The target is a DUF2794 domain-containing protein from Alphaproteobacteria.

Target sequence: MSQVSNPKKSRRPLYFTRSELGLILAAYSARVAAGEWRDYALDHLTGSAAFSIFRHTHETPVYVIEKQQRHHKERPQFILRDNKRVLCKATMVQDVINHFDKLPRLISG

Starting minibinder sequence: MVRIRISVDDIFAEAIMEDDRVTLIIRENDRETVYEFDIDEVINKEKLKEKLGLDFSEDIDKEIKKFLDSIKYIVYIQNQ

This is the structural model for those sequences.
């Protein structure tokens, strides 16, 4: 095998759209007002964007809302997960957020 | 504390938002550059551009600007 092509040279980080991020932040803010969630991280990687929710800084996220698009020709998928498993997958962020809104609140702890 | 991060090619950038301050860390290979902003500088695009300069290739600079626009949007949304 002679020359290896570099198809990844033009790949750029994946972002949530403003609409997607606005919906995520609104859902997050509603639960922050109820208590314990103080920290979050937003990651932009090739093929993936993630909104990670923390109870305390430097701990493992309690929940992650992730957008995945492996190829630019595919529709993105949205994933809600905790540290154990995928809780929801959908093609629209609102469906993940609807599932997220039904989760038990963490602030009672 | 809010952390916003990107990875593009060999460049990693992280903005750490805490209190009224934003710390932007840009790492390229073994090089690390740290910038500090107050939150008003992040909201005001002209002040943000003045501090950053243009130390990157055109393509990477475009991605950093998109990253900074994302940060501004988060700050704007959270202050409504």
């Amino acid at each position: 095998m002679s020359q290896v092509s570099n198809p990844k040279k033009s790949r750029r980080p994946l972002y949530f759209t403003r609409s997607e991020l606005g919906l995520i932040l609104a859902a997050y803010s509603a639960r922050v007002a109820a208590g314990e969630w103080r920290d979050y991280a937003l990651d932009h990687l090739t093929g993936s964007a993630a909104f990670s929710i923390f109870r305390h800084t430097h701990e493992t996220p309690v929940y992650v809302i992730e957008k995945q698009q492996r190829h630019h020709k595919e529709r993105p998928q949205f994933i809600l997960r905790d540290n154990k498993r995928v809780l929801c997958k959908a093609t629209m962020v609102q469906d993940v957020i609807n599932h997220f809104d039904k989760l038990p609140r963490l602030i009672s702890g | 504390m809010v952390r916003i991060r990107i990875s593009v090619d060999d460049i990693f950038a992280e903005a750490i938002m805490e209190d009224d301050r934003v710390t932007l860390i840009i790492r390229e290979n073994d090089r690390e550059t740290v910038y500090e902003f107050d939150i008003d500088e992040v909201i005001n695009k002209e002040k943000l551009k003045e501090k950053l300069g243009l130390d990157f290739s055109e393509d990477i600079d475009k991605e950093i600007k998109k990253f900074l626009d994302s940060i501004k949007y988060i700050v704007y949304i959270q202050n409504q």

All structures and outcomes described here are computed predictions, and none was measured in a laboratory.

## Variant 1: positions 2 and 6

V2→I + I6→T, in the binder's first strand, strengthened predicted binding. Position 2 still rested against target Y40, while T6 replaced a nonpolar contact with target H44 by a hydrogen bond to its backbone. Binder I74 also reached target L42. Either substitution could be responsible, and both were carried forward into the current lead.

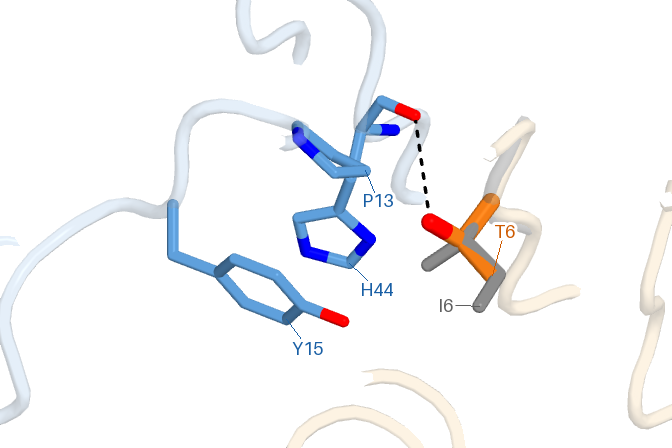
I6→T near target P13, Y15 and H44, with the old side chain gray, the new one orange and target residues blue. Each close-up shows one of several predicted models, with close polar atoms joined by dashes; the text follows the consensus of the predictions, so the two can differ.

## Variant 2: positions 2 and 5

I2→L + R5→Y was strongly disfavored by the calculation. In the current lead, R5 paired its backbone with target L42 and H44 and formed a salt bridge with target D43. Tyrosine cannot make that bridge, but the variant could not be placed reliably on the target, so the cause is uncertain.

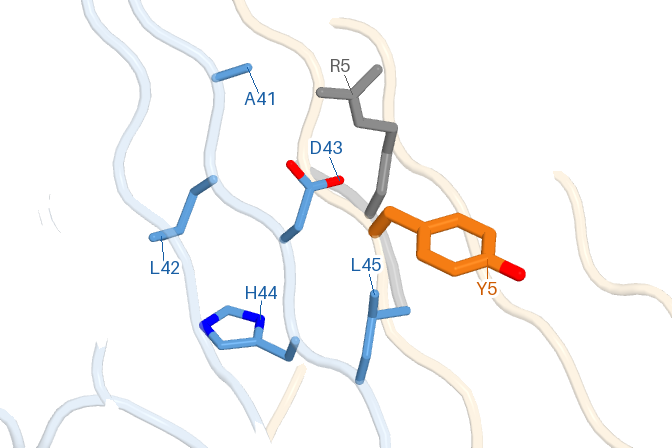
R5→Y beside target A41, L42, D43, H44 and L45.

## Variant 3: positions 5 and 77

With R5→K + I77→V, predicted binding was much weaker. Lysine kept the backbone pairing and the salt bridge to target D43 but no longer lay closely against that residue. In the binder's third helix, V77 lost a marginal contact with target L25. Preserving the charge at position 5 was not enough to protect this pair.

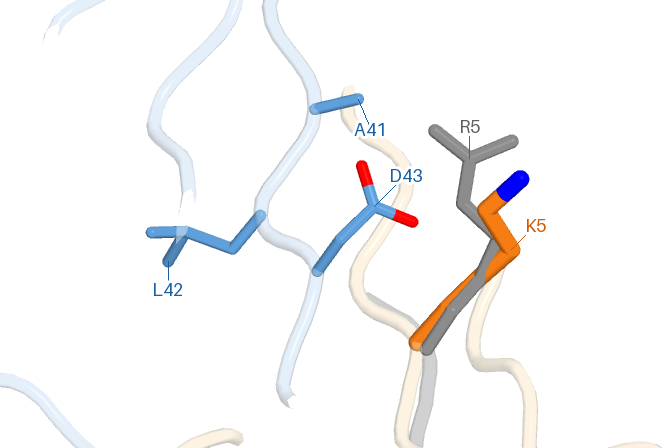
R5→K beside target A41, L42 and D43.

## Variant 4: positions 4 and 66

I4→L + K66→R left predicted binding essentially unchanged. Leucine met target L42 as isoleucine had, and R66 stayed against target Y15 while adding a hydrogen bond to the backbone of target P13. The extra bond brought no evident net benefit, and neither substitution was kept.

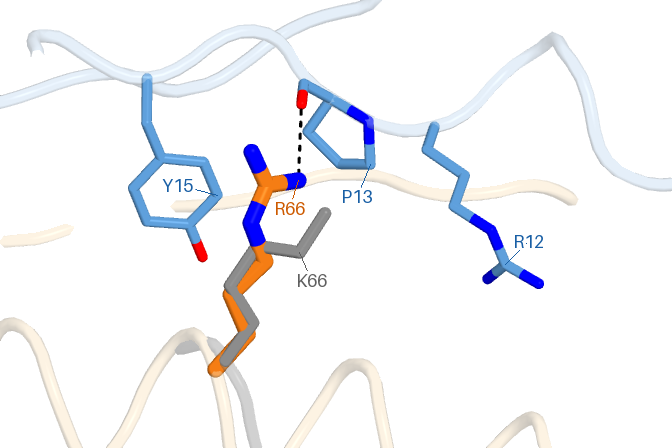
K66→R near target R12, P13 and Y15.

## Variant 5: positions 6 and 69

The modelled interface held steady with T6→I + D69→E. The restored isoleucine traded the hydrogen bond to target H44 for packing against target P13 and H44, and position 69 still only grazed target R18. This suggests that position 6 can work through either polar or nonpolar contact. The current lead kept T6.

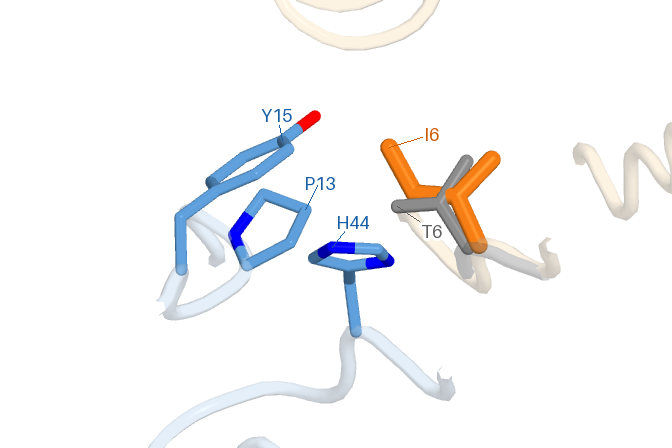
T6→I near target P13, Y15 and H44.

## Variant 6: positions 3 and 4

R3→Q + I4→W made the modelled interaction much weaker. Both positions kept their contacts along target Y40 to L42, but binder V8 and D9 lost target R12, and binder I74 lost target L42. The bulky tryptophan may have disturbed the fit of strand and helix, although removing the arginine could also have mattered.

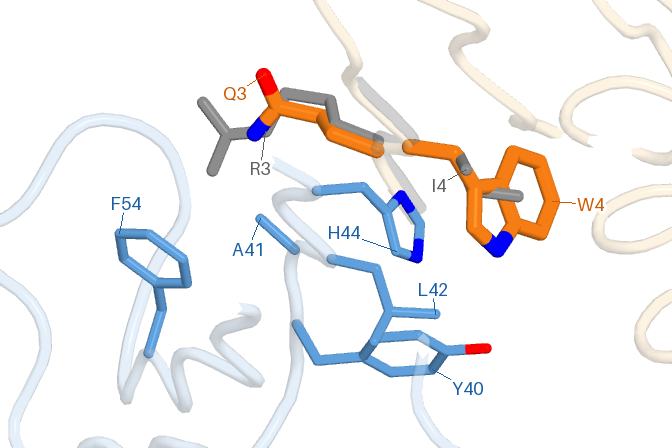
R3→Q + I4→W with target Y40, A41, L42, H44 and F54.

## Variant 7: positions 7 and 69

Predicted binding was reduced by S7→T + D69→F. T7 preserved the backbone pairing with target H44, and F69 made fuller contact with target R18 than aspartate had. Elsewhere, binder V8 and D9 parted from target R12, and binder F67 lost its backbone hydrogen bond to target Y15. Those losses may have outweighed the local gain.

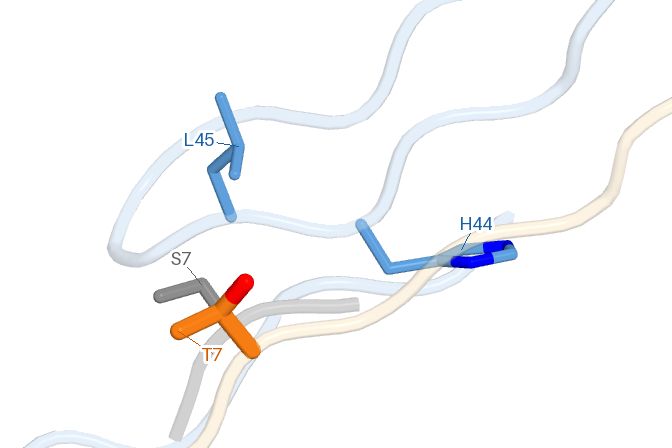
S7→T beside target H44 and L45.

## Variant 8: positions 5 and 63

The calculation heavily disfavored R5→I + E63→Q. The pair removed a positive charge beside target D43 and a negative one beside target R12. Poorer polar complementarity is a plausible cause, but there was no trustworthy bound arrangement in which to check it.

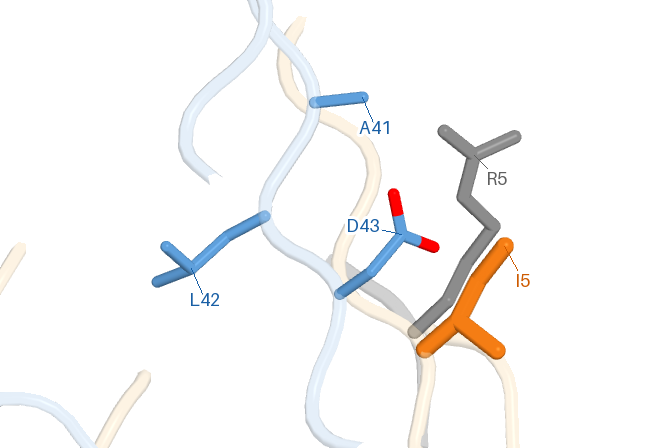
R5→I beside target A41, L42 and D43.

## Variant 9: positions 3 and 73

With R3→E + Y73→A, the modelled interface deteriorated. E3 kept the backbone pairing but put an acid near target D39. Y73 had covered target R18 and L21 and hydrogen-bonded to the R18 backbone, whereas alanine only brushed R18. Charge repulsion and lost packing could each have contributed.

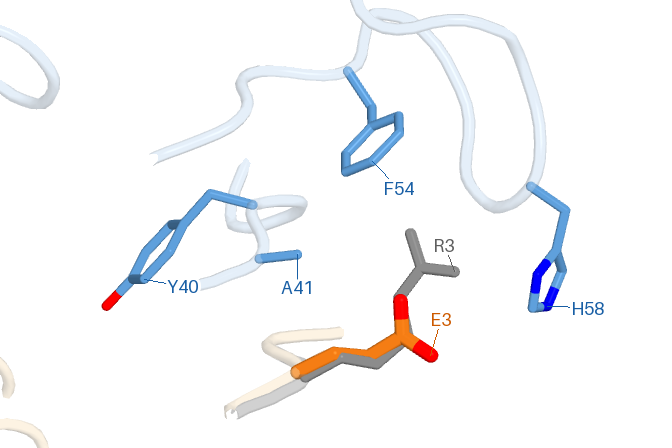
R3→E with target Y40, A41, F54 and H58.

## Variant 10: positions 7 and 63

S7→G + E63→A sharply reduced predicted binding. Glycine still paired with target H44, though its flexibility generally suits strands poorly. A63 lost contact with target R12, binder D9 switched from target R12 to R11, and binder F67 and S70 lost target Y15. The helix may therefore have been less securely seated.

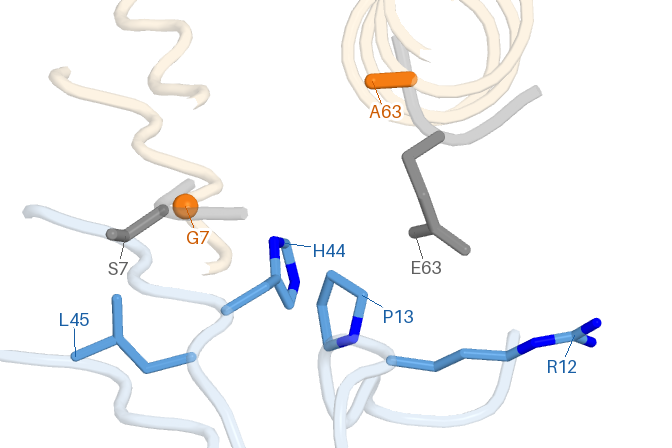
S7→G + E63→A with target R12, P13, H44 and L45.

## Variant 11: positions 2 and 73

The modelled interaction got weaker with I2→M + Y73→M. M2 remained against target Y40. M73 still touched target R18 but lacked tyrosine's hydrogen bond and its contact with target L21. A flexible chain may cover this part of the target helix less well than a ring, though the two substitutions cannot be separated.

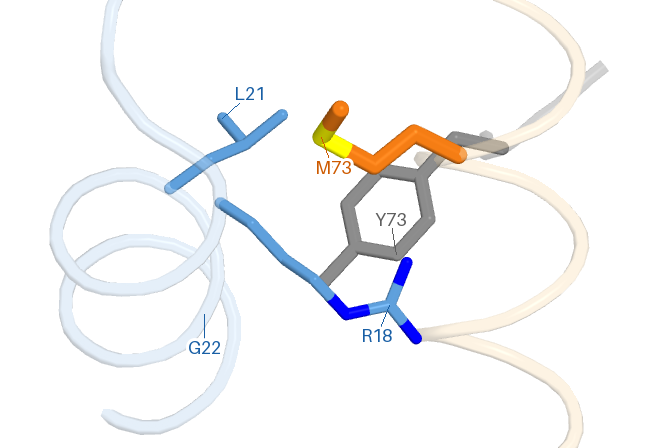
Y73→M near target R18, L21 and G22.

## Variant 12: positions 5 and 73

R5→N + Y73→D gave about the same predicted binding as the current lead and was not adopted. N5 lay against target D43 and hydrogen-bonded to it, while D73 gave up target L21 but formed a salt bridge with target R18. Each new side chain seems to have offered an alternative interaction, so a snug polar contact may matter more than charge at position 5.

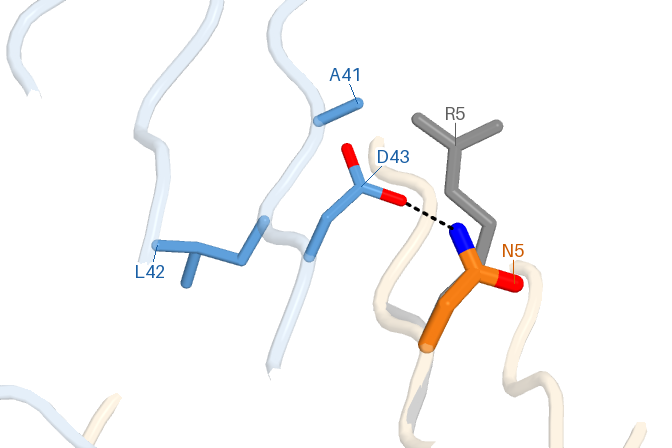
R5→N beside target A41, L42 and D43.

## Variant 13: positions 9 and 59

The calculation was indifferent to D9→E + D59→N. The longer acid at binder loop position 9 moved its salt bridge from target R12 to R11, and N59 lost the bridge to target K9. Exposed charge pairs often contribute little because water competes for them, which may apply here.

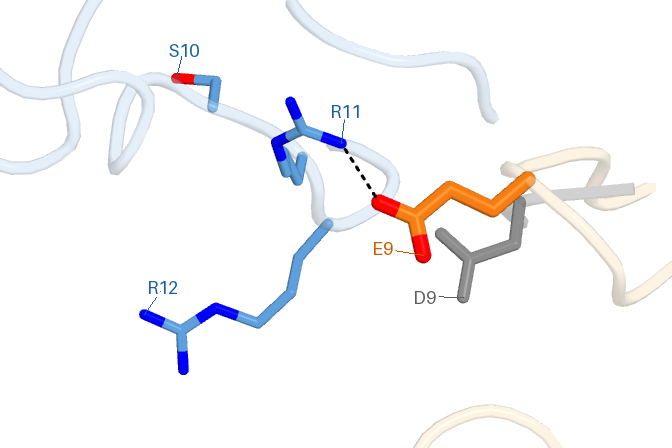
D9→E near target S10, R11 and R12.

## Variant 14: positions 9 and 59 again

After D9→E + D59→S, predicted binding was again about level. This time neither position held a stable contact with the target, so the bridges from these positions to target R12 and K9 both appear dispensable. The current lead retained its two aspartates.

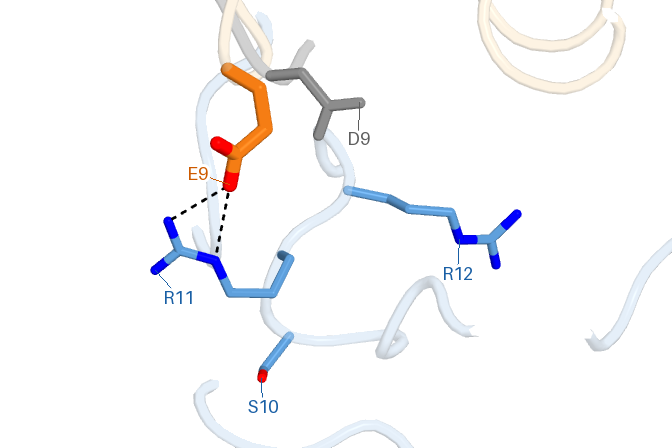
D9→E alongside target S10, R11 and R12.

## Variant 15: positions 70 and 78

With S70→Q + Q78→E, the modelled interface improved. Serine had touched only target Y15, but the longer glutamine also reached target L21 and H44, hydrogen-bonding to the histidine. E78 kept the hydrogen bond to target Y40, packed against target R38 and Y40, and added a salt bridge with R38.

Binder R3 also gained a salt bridge with target D39 and contact with target F54, while binder T6 lost its hydrogen bond. Longer reach and better charge matching are both plausible explanations, and the pair was carried forward into the current lead.

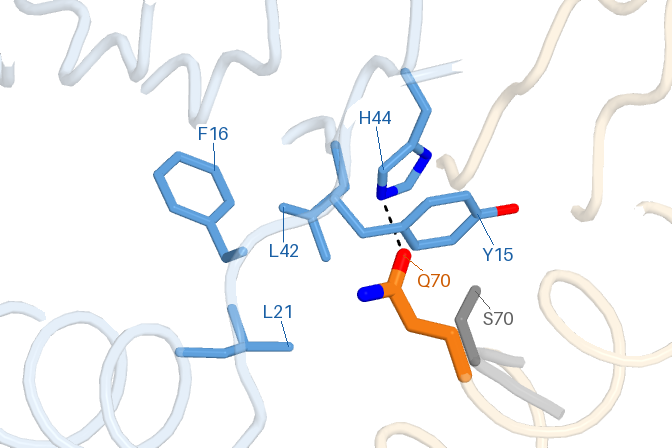
S70→Q among target Y15, F16, L21, L42 and H44.

## Variant 16: positions 73 and 77

Y73→F + I77→V made no appreciable difference to predicted binding and was not kept. Phenylalanine covered target R18 and L21 just as tyrosine did, and valine sat against target L25. Y73 no longer made a hydrogen bond to the target in the current lead, which may explain why its hydroxyl could be spared.

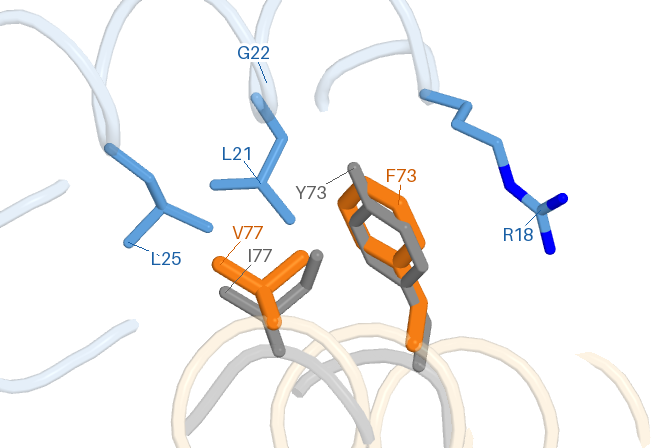
Y73→F + I77→V with target R18, L21, G22 and L25.

## Variant 17: positions 3 and 67

Predicted binding was far weaker with R3→E + F67→Q. E3 kept the backbone pairing but lost the salt bridge to target D39 and the contact with target F54. Q67 lost the backbone hydrogen bond to target Y15, and binder E63, Q70 and I74 each shed some packing. The charge reversal and an unsettled helix may share the blame.

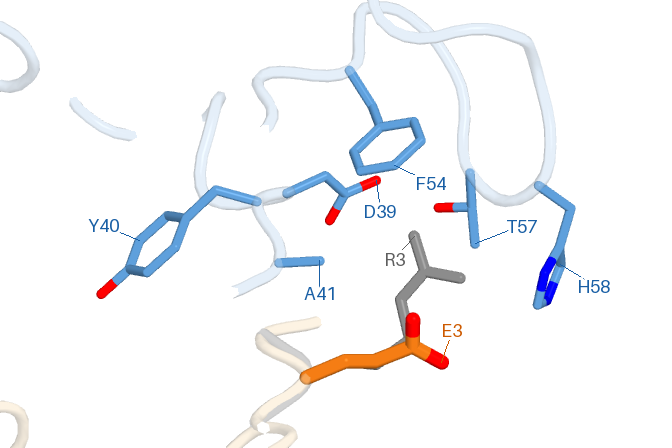
R3→E with target D39, Y40, A41, F54, T57 and H58.

## Variant 18: positions 4 and 63

I4→G + E63→M caused the modelled interface to deteriorate markedly. Methionine still touched target P13 but lost the packing and salt bridge with target R12. I4 had made only light target contact, yet glycine may have loosened the strand, since binder M1 lost its pairing with target Y40 and binder R3 its contacts with target D39 and F54.

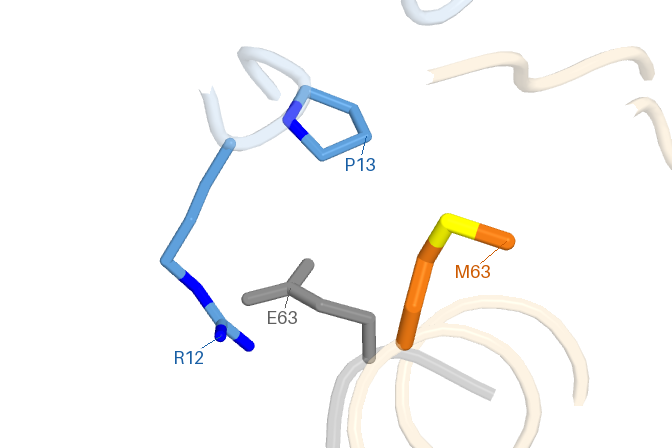
E63→M near target R12 and P13.

## The resulting design

The best design overall was variant 15, carrying V2→I + I6→T + S70→Q + Q78→E. Its predicted binding was much stronger than that of the starting design, and its interface was modelled with confidence.

Final sequence: MIRIRTSVDDIFAEAIMEDDRVTLIIRENDRETVYEFDIDEVINKEKLKEKLGLDFSEDIDKEIKKFLDQIKYIVYIENQ

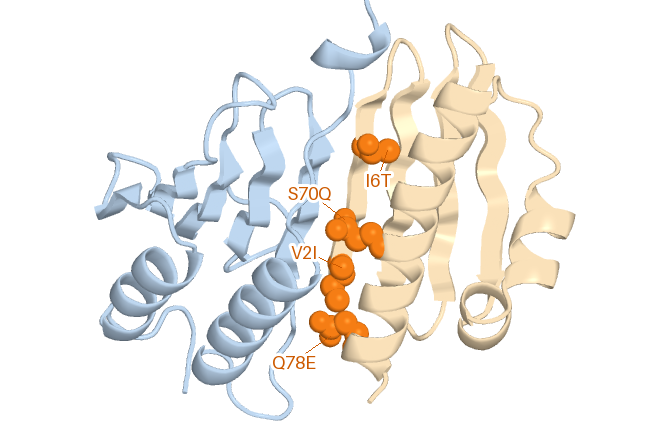
The final complex, with the target pale blue, the binder pale orange and side chains that differ from the start as orange spheres.

## What this target wants from a binder

The predictions favor a binder strand whose residues 1, 3, 5 and 7 pair backbone to backbone with target R38, Y40, L42 and H44, supported by a helix alongside. Because substitutions came in pairs, the preferences of individual positions are inferences.

On the strand, they favor arginine at 3 beside target D39 and F54, and a close polar partner for target D43 at 5, either arginine or possibly asparagine. Positions 2 and 4 appear to suit medium aliphatic side chains, and 7 serine.

On the helix, they favor glutamates at 63 and 78 facing target R12 and R38, glutamine at 70 spanning target Y15, L21 and H44, and hydrophobic residues at 67 and 74. Position 73 appears to meet target R18 well with an aromatic ring or an acid. Binder positions 6, 9, 59 and 66 tolerated the changes tried.

The calculations argue against an acid at 3, glycine in the pairing strand, tryptophan at 4, tyrosine, isoleucine or even lysine at 5, and removal of the glutamate at 63.